Editing a minibinder against a flavin reductase-like protein

The target is a flavin reductase like domain-containing protein from Bacillales.

Target sequence: MQEVAEKFKESMGRLAAGVTVVTTEVDGRPWGTTVSACCSISMDPPLLMVSLFTKNASTEAIKEQQQFGVSILSDEQTGIAKAGAKPGAPKFFEDFVERDSAGKTYIVKNALAHVHCKVDRTVVAGDHTIFIGLVEHVNLGEFKQPLLYFHREFGSFITGTERKETVV

Starting binder sequence: MLTEKEQKIRDLAIEFAEKNDGYDLIEMVSYILENMPYDDDEFEGRDENYLIAKKVYKEYKNR

Predicted structure:
Amino acid sequence: MQEVAEKFKESMGRLAAGVTVVTTEVDGRPWGTTVSACCSISMDPPLLMVSLFTKNASTEAIKEQQQFGVSILSDEQTGIAKAGAKPGAPKFFEDFVERDSAGKTYIVKNALAHVHCKVDRTVVAGDHTIFIGLVEHVNLGEFKQPLLYFHREFGSFITGTERKETVV
Amino acid sequence: MLTEKEQKIRDLAIEFAEKNDGYDLIEMVSYILENMPYDDDEFEGRDENYLIAKKVYKEYKNR
């Protein structure tokens, strides 16, 4: 079990991902949790999912409130991503967010996009809780390069380079 | 049931509460962070120590 878990962790680190911040409210204050486990699920209805550690304050808050925001980060926002990822630290996000146009959730300032979700379904899976969110509002920010996470490092998307095929 | 890590977080919160008066929750959480070994490899934005600290904070405010 230990060996499988360690190899699994390494293998997931090799799956490059975009970086998001899941926003909610904890004790009356904006809270932002950095998440790479986010993906689109359905277009009709529009659904996405996020996966959060079950014992997080953010997870309990979202269960209670039945809503959350998702902000997709640009490569200019590594500092914000690190703030929402800092182990053990409270994730108060007042300095990084504003209210969305509907006034329901918090939006990371200058993010690529913001998605407001109502919780459609909650699934406990091992030590994580998956929230499937019904997308109710989308705000597109300025188009920029995305923040990527690969092998425990934050990085940028780079285009225009062709690689030789090595194996088929 | 608390893991070993969670029990250590709780023990630090209790240690702080027993040594101090007139503190707020953020001061307790700051103490935990200063005294808690952390794993630099964790990405996922873990914050479970906040809930554990808050529970201890409430217990000691009611004594």
């Amino acid at each position: 079990m230990q060996e499988v878990a360690e190899k699994f962790k390494e293998s997931m680190g090799r799956l490059a991902a975009g970086v998001t911040v899941v926003t909610t409210e904890v004790d009356g204050r904006p809270w932002g949790t950095t998440v790479s486990a986010c993906c689109s699920i359905s277009m009709d209805p529009p659904l996405l999912m996020v996966s959060l550690f079950t014992k997080n304050a953010s997870t309990e808050a979202i269960k209670e409130q039945q809503q959350f925001g998702v902000s997709i980060l640009s490569d200019e926002q590594t500092g914000i991503a690190k703030a929402g990822a800092k182990p053990g630290a409270p994730k108060f996000f007042e300095d990084f967010v504003e209210r969305d146009s509907a006034g329901k959730t918090y939006i990371v300032k200058n993010a690529l996009a913001h998605v407001h979700c109502k919780v459609d379904r909650t699934v406990v899976a091992g030590d994580h809780t998956i929230f499937i969110g019904l997308v109710e509002h989308v705000n597109l920010g300025e188009f920029k390069q995305p923040l990527l996470y690969f092998h425990r490092e934050f990085g940028s998307f780079i285009t225009g380079t062709e690689r030789k095929e090595t194996v088929v | 049931m608390l893991t070993e890590k969670e029990q250590k977080i709780r023990d630090l919160a209790i240690e702080f509460a027993e040594k101090n008066d007139g503190y707020d929750l953020i001061e307790m959480v700051s103490y935990i962070l200063e005294n808690m070994p952390y794993d630099d490899d964790e990405f996922e934005g873990r914050d479970e120590n906040y809930l554990i600290a808050k529970k201890v904070y409430k217990e000691y405010k009611n004594r």

Every structure and binding outcome here is a computed prediction, not a measurement.

With V29->A/E44->Q/R46->D, the binder is predicted to bind the target less tightly. In the binder's second helix, V29 rests against target P90, which the shorter alanine hardly reaches. In the binder's loop, position 44 stays marginal, while D46 keeps arginine's contacts with target F53 and G88 but loses a backbone hydrogen bond to K91. Either loss could contribute. The starting design remains the running best.

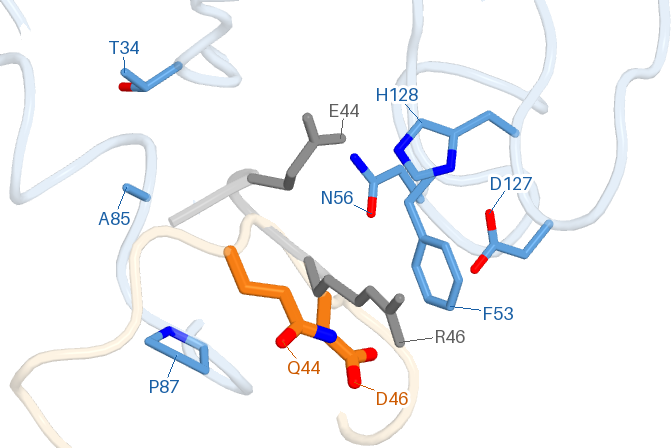
R46->D and E44->Q near target F53, N56 and A85, with old side chains gray, new ones orange and target residues blue. The close-ups each come from a single predicted structure, whose polar contacts are dashed; the text follows the consensus of the predictions, so the two can differ.

F43->M/R46->L/N49->D: no appreciable change in predicted binding. Methionine keeps the loop's contact with target A85, Y149 and F154 but gives up T34 and S36. Leucine preserves arginine's contacts, suggesting that position 46 does not need a positive charge. In the binder's third helix, D49 still lies against target G88, though without asparagine's hydrogen bond. None of these edits is kept.

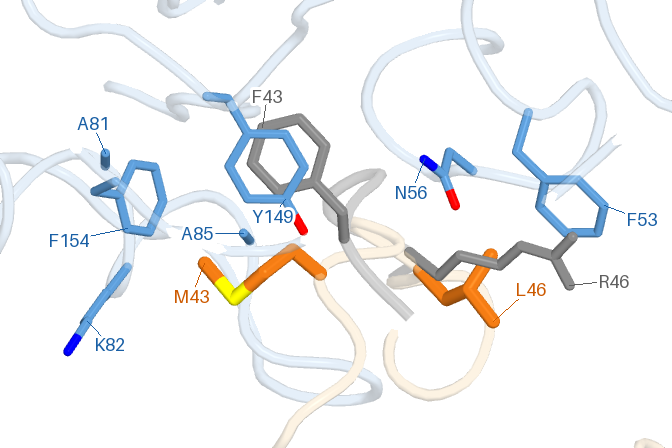
R46->L and F43->M with target F53, A85, Y149 and F154.

If D41->Y/F43->S/L51->F is introduced, the predicted verdict is impaired binding. The variant cannot be placed reliably, so only the old contacts can guide us. Binder D41 was peripheral, F43 covered a patch including target Y149 and F154, and L51 met A57 and E60. Serine offers much less nonpolar surface and phenylalanine needs more room than leucine, but their effects cannot be separated.

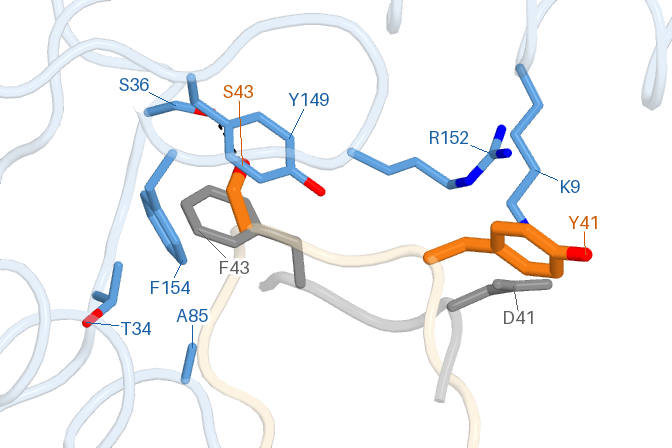
F43->S and D41->Y with target K9, Y149, R152 and F154.

Once M1->Q/N49->D is made, the binder is expected to grip the target more tightly than the running best does. The binder's first residue has no lasting target contact in either form. D49 again stays against target G88 and gives up the hydrogen bond to its backbone. These contacts do not explain the gain, although extra negative charge might suit a target loop carrying K86 and K91. Both edits are carried forward.

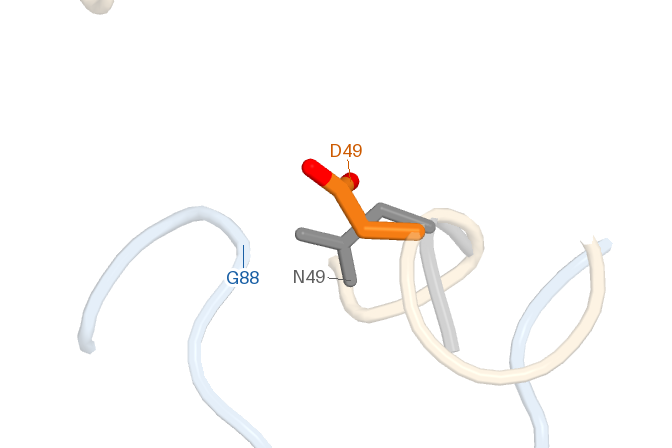
N49->D beside target G88.

Applied to this binder, L33->Y/R46->G is predicted to be detrimental to binding. In the second helix, L33 lay against target G88 and A89; tyrosine instead meets K86 and P87 and hydrogen-bonds to K86. Glycine keeps the backbone hydrogen bond to target G88 but loses F53, the bond to K91 and a salt bridge that R46 makes with D127 in the running best. The new contacts may not repay those losses here.

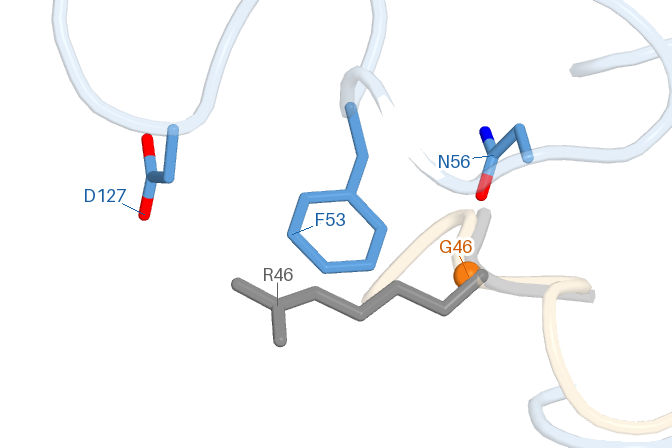
R46->G with target F53, N56 and D127.

Modeling suggests that, upon D41->E/R46->W, the binder retains its affinity. Binder position 41 gives up only a glancing contact with target R152. Tryptophan trades target F53 and D127 for P87 while preserving the backbone hydrogen bonds to G88 and K91. Such different side chains being tolerated suggests that position 46 contributes largely through its backbone. The running best is unchanged.

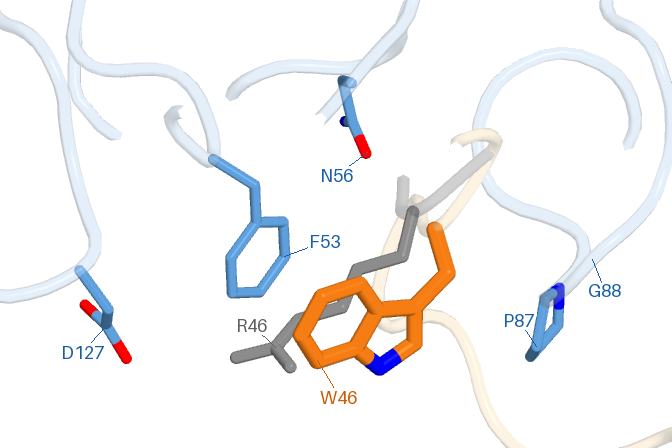
R46->W with target F53, P87, G88 and D127.

With E44->F/Y50->V, the binder is predicted to bind far less tightly, and no dependable complex emerges. Binder E44 only grazed target A85. Y50, in the third helix, sat among target V26, W31, P90 and F92 and hydrogen-bonded to D27. Tyrosine suits such a site by pairing a broad ring with a polar tip, and valine has neither. Its removal is the likelier cause, though it is not tested alone.

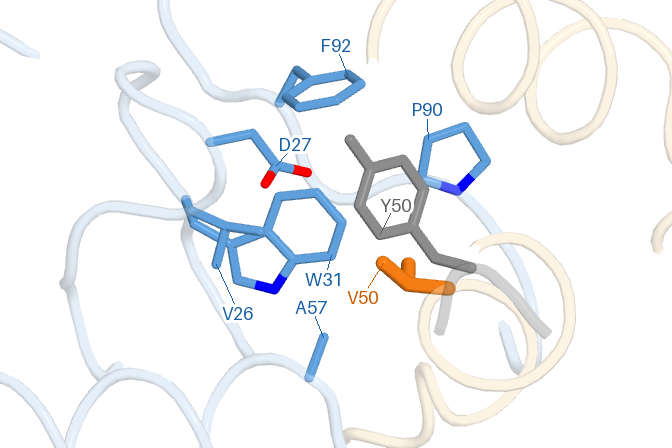
Y50->V with target V26, D27, W31, P90 and F92.

L33->Y/F43->D/R46->G: a worse binder, by prediction. Y33 hydrogen-bonds to target K86 and this time also covers G88 and A89. D43 lies against target P87, whereas F43 only brushes A85 in the running best. G46 again keeps just its backbone bond to target G88. Adding the aspartate thus fails to rescue the tyrosine and glycine pair in this setting.

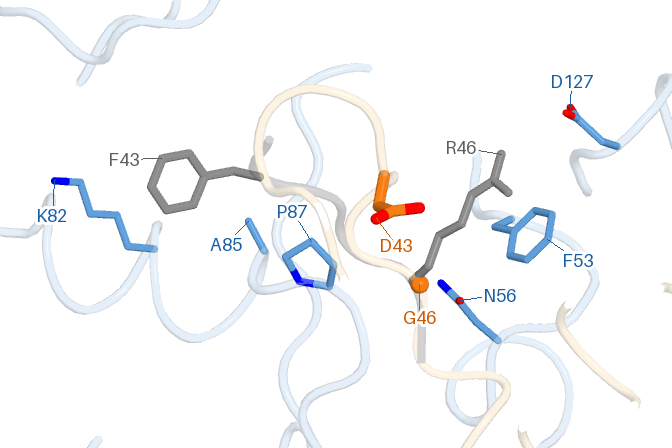
R46->G and F43->D with target F53, A85, P87 and D127.

If I32->V/L33->Y/R46->G is introduced, the predicted verdict is improved binding. Y33 takes over leucine's contacts with target G88 and A89, and G46 retains the backbone bond to G88. Binder E44 gains a hydrogen bond to target Y149 and a salt bridge with R152. The same pair without I32->V fared worse, so valine makes the difference in this combination. Position 32 has no persistent target contact, so the effect is presumably indirect, perhaps through how the second helix settles. All three edits enter the running best.

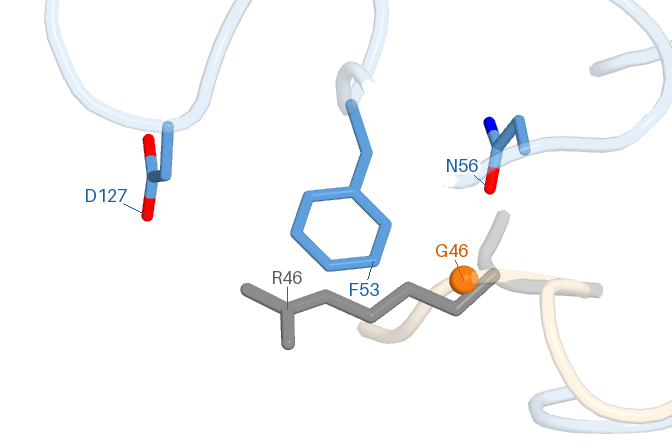
R46->G shown with target F53, N56 and D127.

Once D21->E/P37->D/F43->D is made, the binder is expected to hold the target more tightly than the running best does. Binder positions 21 and 37 lie in loops without lasting target contacts. F43, which had settled against target K82, A85, K86 and F154, gives way to an aspartate against P87. Binder D40 gains a salt bridge with target K86 and G45 a backbone hydrogen bond to K91, while E44 loses Y149 and R152. A more acidic loop may settle better beside these lysines, but no single edit can be credited. All three are kept.

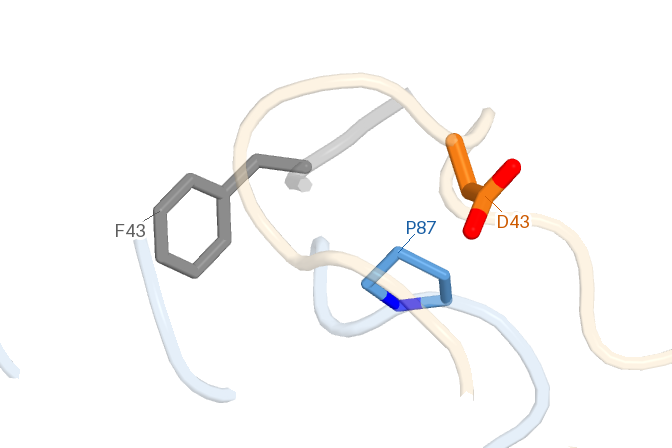
F43->D beside target P87, with the old binder laid onto the new pose.

Applied to this binder, D40->G/E42->Q/K54->F is predicted to be strongly detrimental, leaving no trustworthy binding geometry. Binder E42 scarcely reached target R152, but D40 paired with target K86, and K54, in the third helix, paired with target D27. Neither glycine nor phenylalanine can form a salt bridge, so lost charge pairing is a plausible cause.

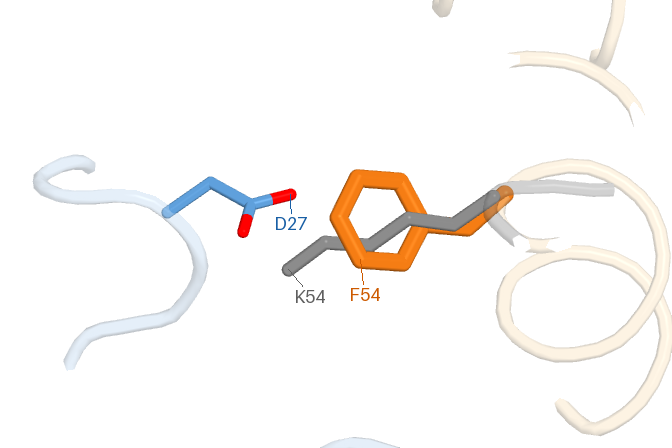
K54->F beside target D27.

Modeling suggests that, upon E44->K/G46->L/D47->F, the binder loses much of its affinity. Its position on the target becomes uncertain. Binder E44 was marginal and G46 bonded to target G88, while D47 hydrogen-bonded to target W31, N56 and the backbone of A57. Phenylalanine cannot reproduce the side-chain bonds and may crowd this polar site. The charge reversal at 44 and the added bulk at 46 could also contribute.

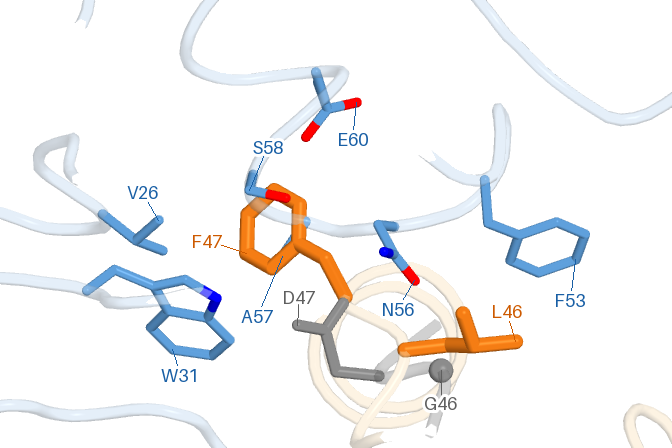
D47->F and G46->L near target W31, F53, N56 and A57, with the variant laid onto the earlier design's pose.

With Y33->R/D43->P/D49->N, the binder is predicted to bind less tightly. R33 keeps tyrosine's contacts and hydrogen-bonds to the backbone of target P87, but brings positive charge close to K86. P43 meets target A85 instead of P87, and N49 regains its bond to G88. Meanwhile the binder loses the D40 salt bridge and the backbone bonds from G45 and G46. Charge repulsion and a loop stiffened by proline are both possible explanations.

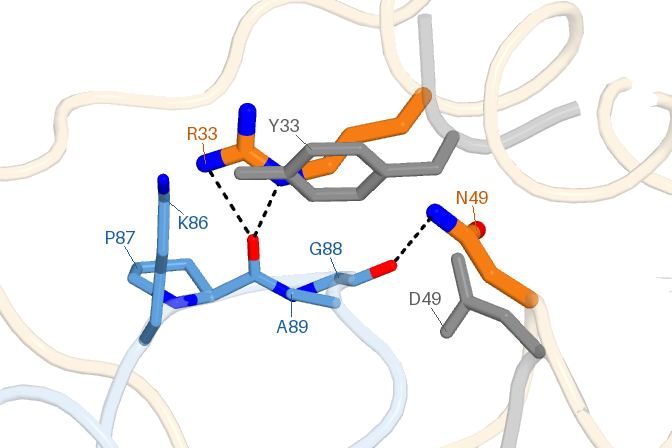
Y33->R and D49->N with target K86, P87, G88 and A89.

D49->L/L51->Y: weaker predicted binding. Both edits lie in the third helix. Leucine removes a negative charge and largely withdraws from target G88. Tyrosine keeps L51's contacts with target A57 and E60 and adds K55 and N56, but binder D47 loses contact with target K91, and E48 with K55. A larger side chain can touch more of the target without the whole design benefiting.

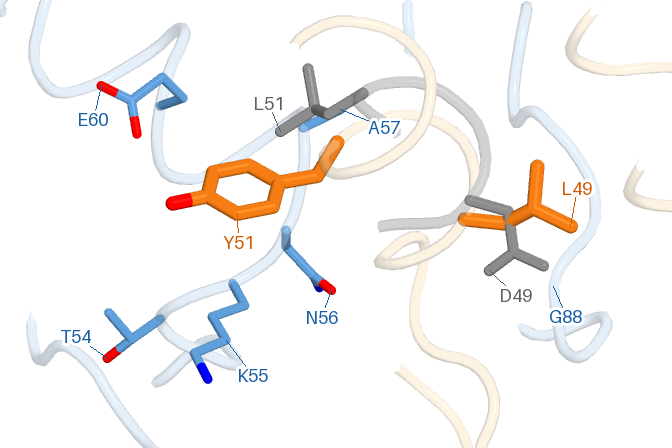
L51->Y and D49->L with target K55, N56, A57, E60 and G88.

If V29->K/G45->Q/K54->L is introduced, the predicted verdict is severe impairment, with no reliable bound structure. Lysine puts a charge where binder V29 met the nonpolar ring of target P90. Glutamine may disturb the loop shape that lets G45 bond to target K91, and leucine cannot pair with target D27 as K54 did. Any of these could be responsible.

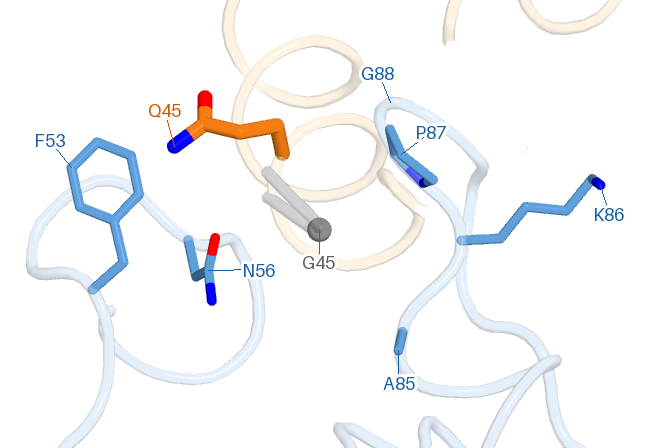
G45->Q near target F53, N56, P87 and G88, with the variant laid onto the earlier design's pose.

Once E6->S/G46->L/E48->A is made, the binder is expected to grip the target far more loosely than the running best does. S6, in the first helix, loses the salt bridge with target K55, and A48 still touches that lysine but carries no charge. L46 gains contact with target F53 and a backbone bond to K91, yet binder D40 and G45 lose their links to K86 and K91. Since leucine was tolerated at 46 in an earlier background, stripping acids from around target K55 is a reasonable suspect, though unproven.

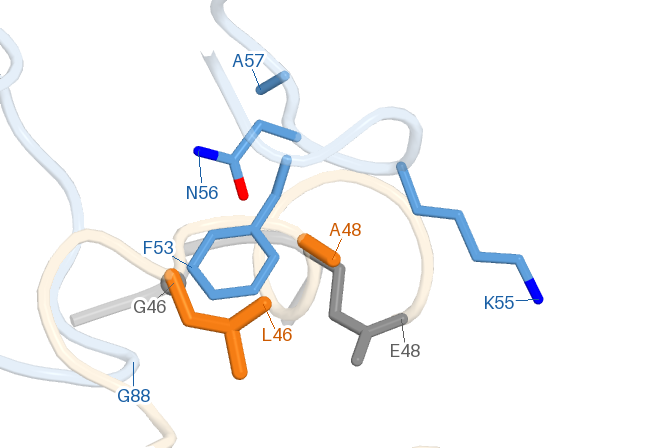
G46->L and E48->A with target F53, K55 and G88.

Applied to this binder, Y38->F/E44->D/K54->N is predicted to be highly damaging to binding, and the complex cannot be modelled with confidence. Binder Y38 lay against target P87 and G88, which E44 only skimmed. Losing a hydroxyl and shortening an acid are modest edits, whereas asparagine removes the salt bridge to target D27. Every variant replacing K54 has fared far worse, which implicates this lysine, though always alongside other edits.

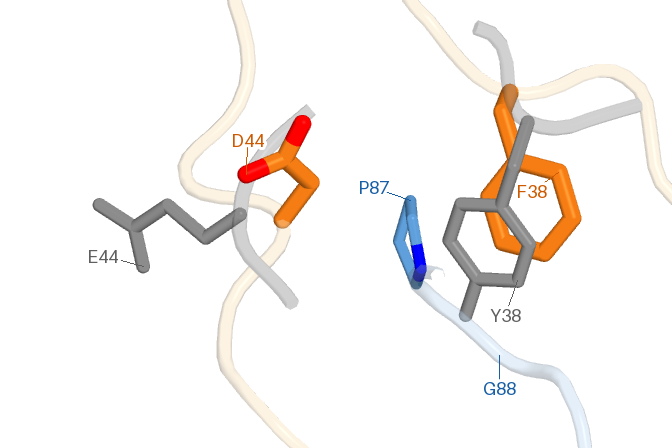
Y38->F and E44->D with target P87 and G88.

Modeling suggests that, upon S30->M/Y33->F, the binder loses affinity. M30 adds a contact between the second helix and target P90, and F33 keeps tyrosine's contacts with K86, G88 and A89. However, binder D40 loses its salt bridge with target K86. The tyrosine hydroxyl may help organize that region, or methionine may shift the helix. These edits are not kept.

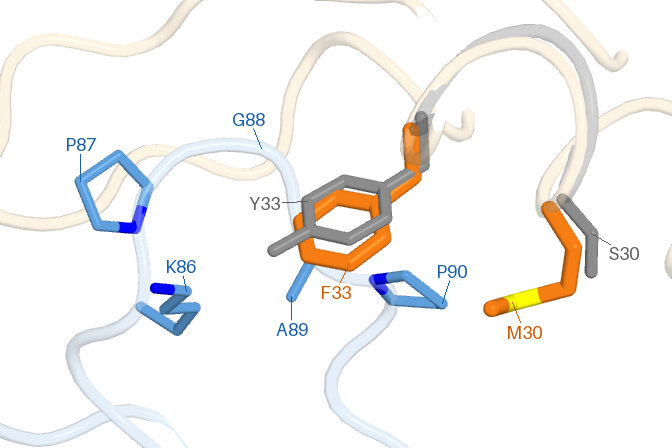
Y33->F and S30->M with target K86, P87, G88, A89 and P90.

The best design overall carries M1->Q/D21->E/I32->V/L33->Y/P37->D/F43->D/R46->G/N49->D. It is predicted to bind far better than the starting design, with a confidently modelled interface.

Final binder sequence: QLTEKEQKIRDLAIEFAEKNEGYDLIEMVSYVYENMDYDDDEDEGGDEDYLIAKKVYKEYKNR

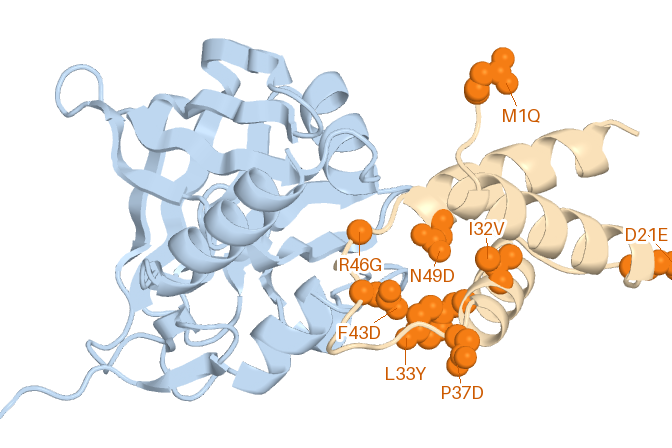
The whole final complex, with the target pale blue, the binder pale orange and side chains that differ from the start as orange spheres.

For this target, the predictions favor a binder with tyrosine at 50 against target V26, W31 and F92, and a small acid at 47 hydrogen-bonding to W31 and the A57 backbone. They favor complementary charges around these: binder K54 for target D27, D40 for K86, and E6 and E48 near K55. The target loop from K86 to P90 is best served by binder V29, Y33 and Y38, with aspartates at 43 and 49. Binder I26 and L51 supply aliphatic contacts with target F92 and A57.

Binder positions 45 and 46 contribute backbone hydrogen bonds and are glycines in the best design, although 46 accepted large side chains in earlier backgrounds, and glycine there paid off only alongside V32. The predictions discourage shrinking Y50, making position 47 bulky and nonpolar, removing the salt bridges, or placing positive charge beside target K86. Because edits came in groups, these preferences are inferences from combinations.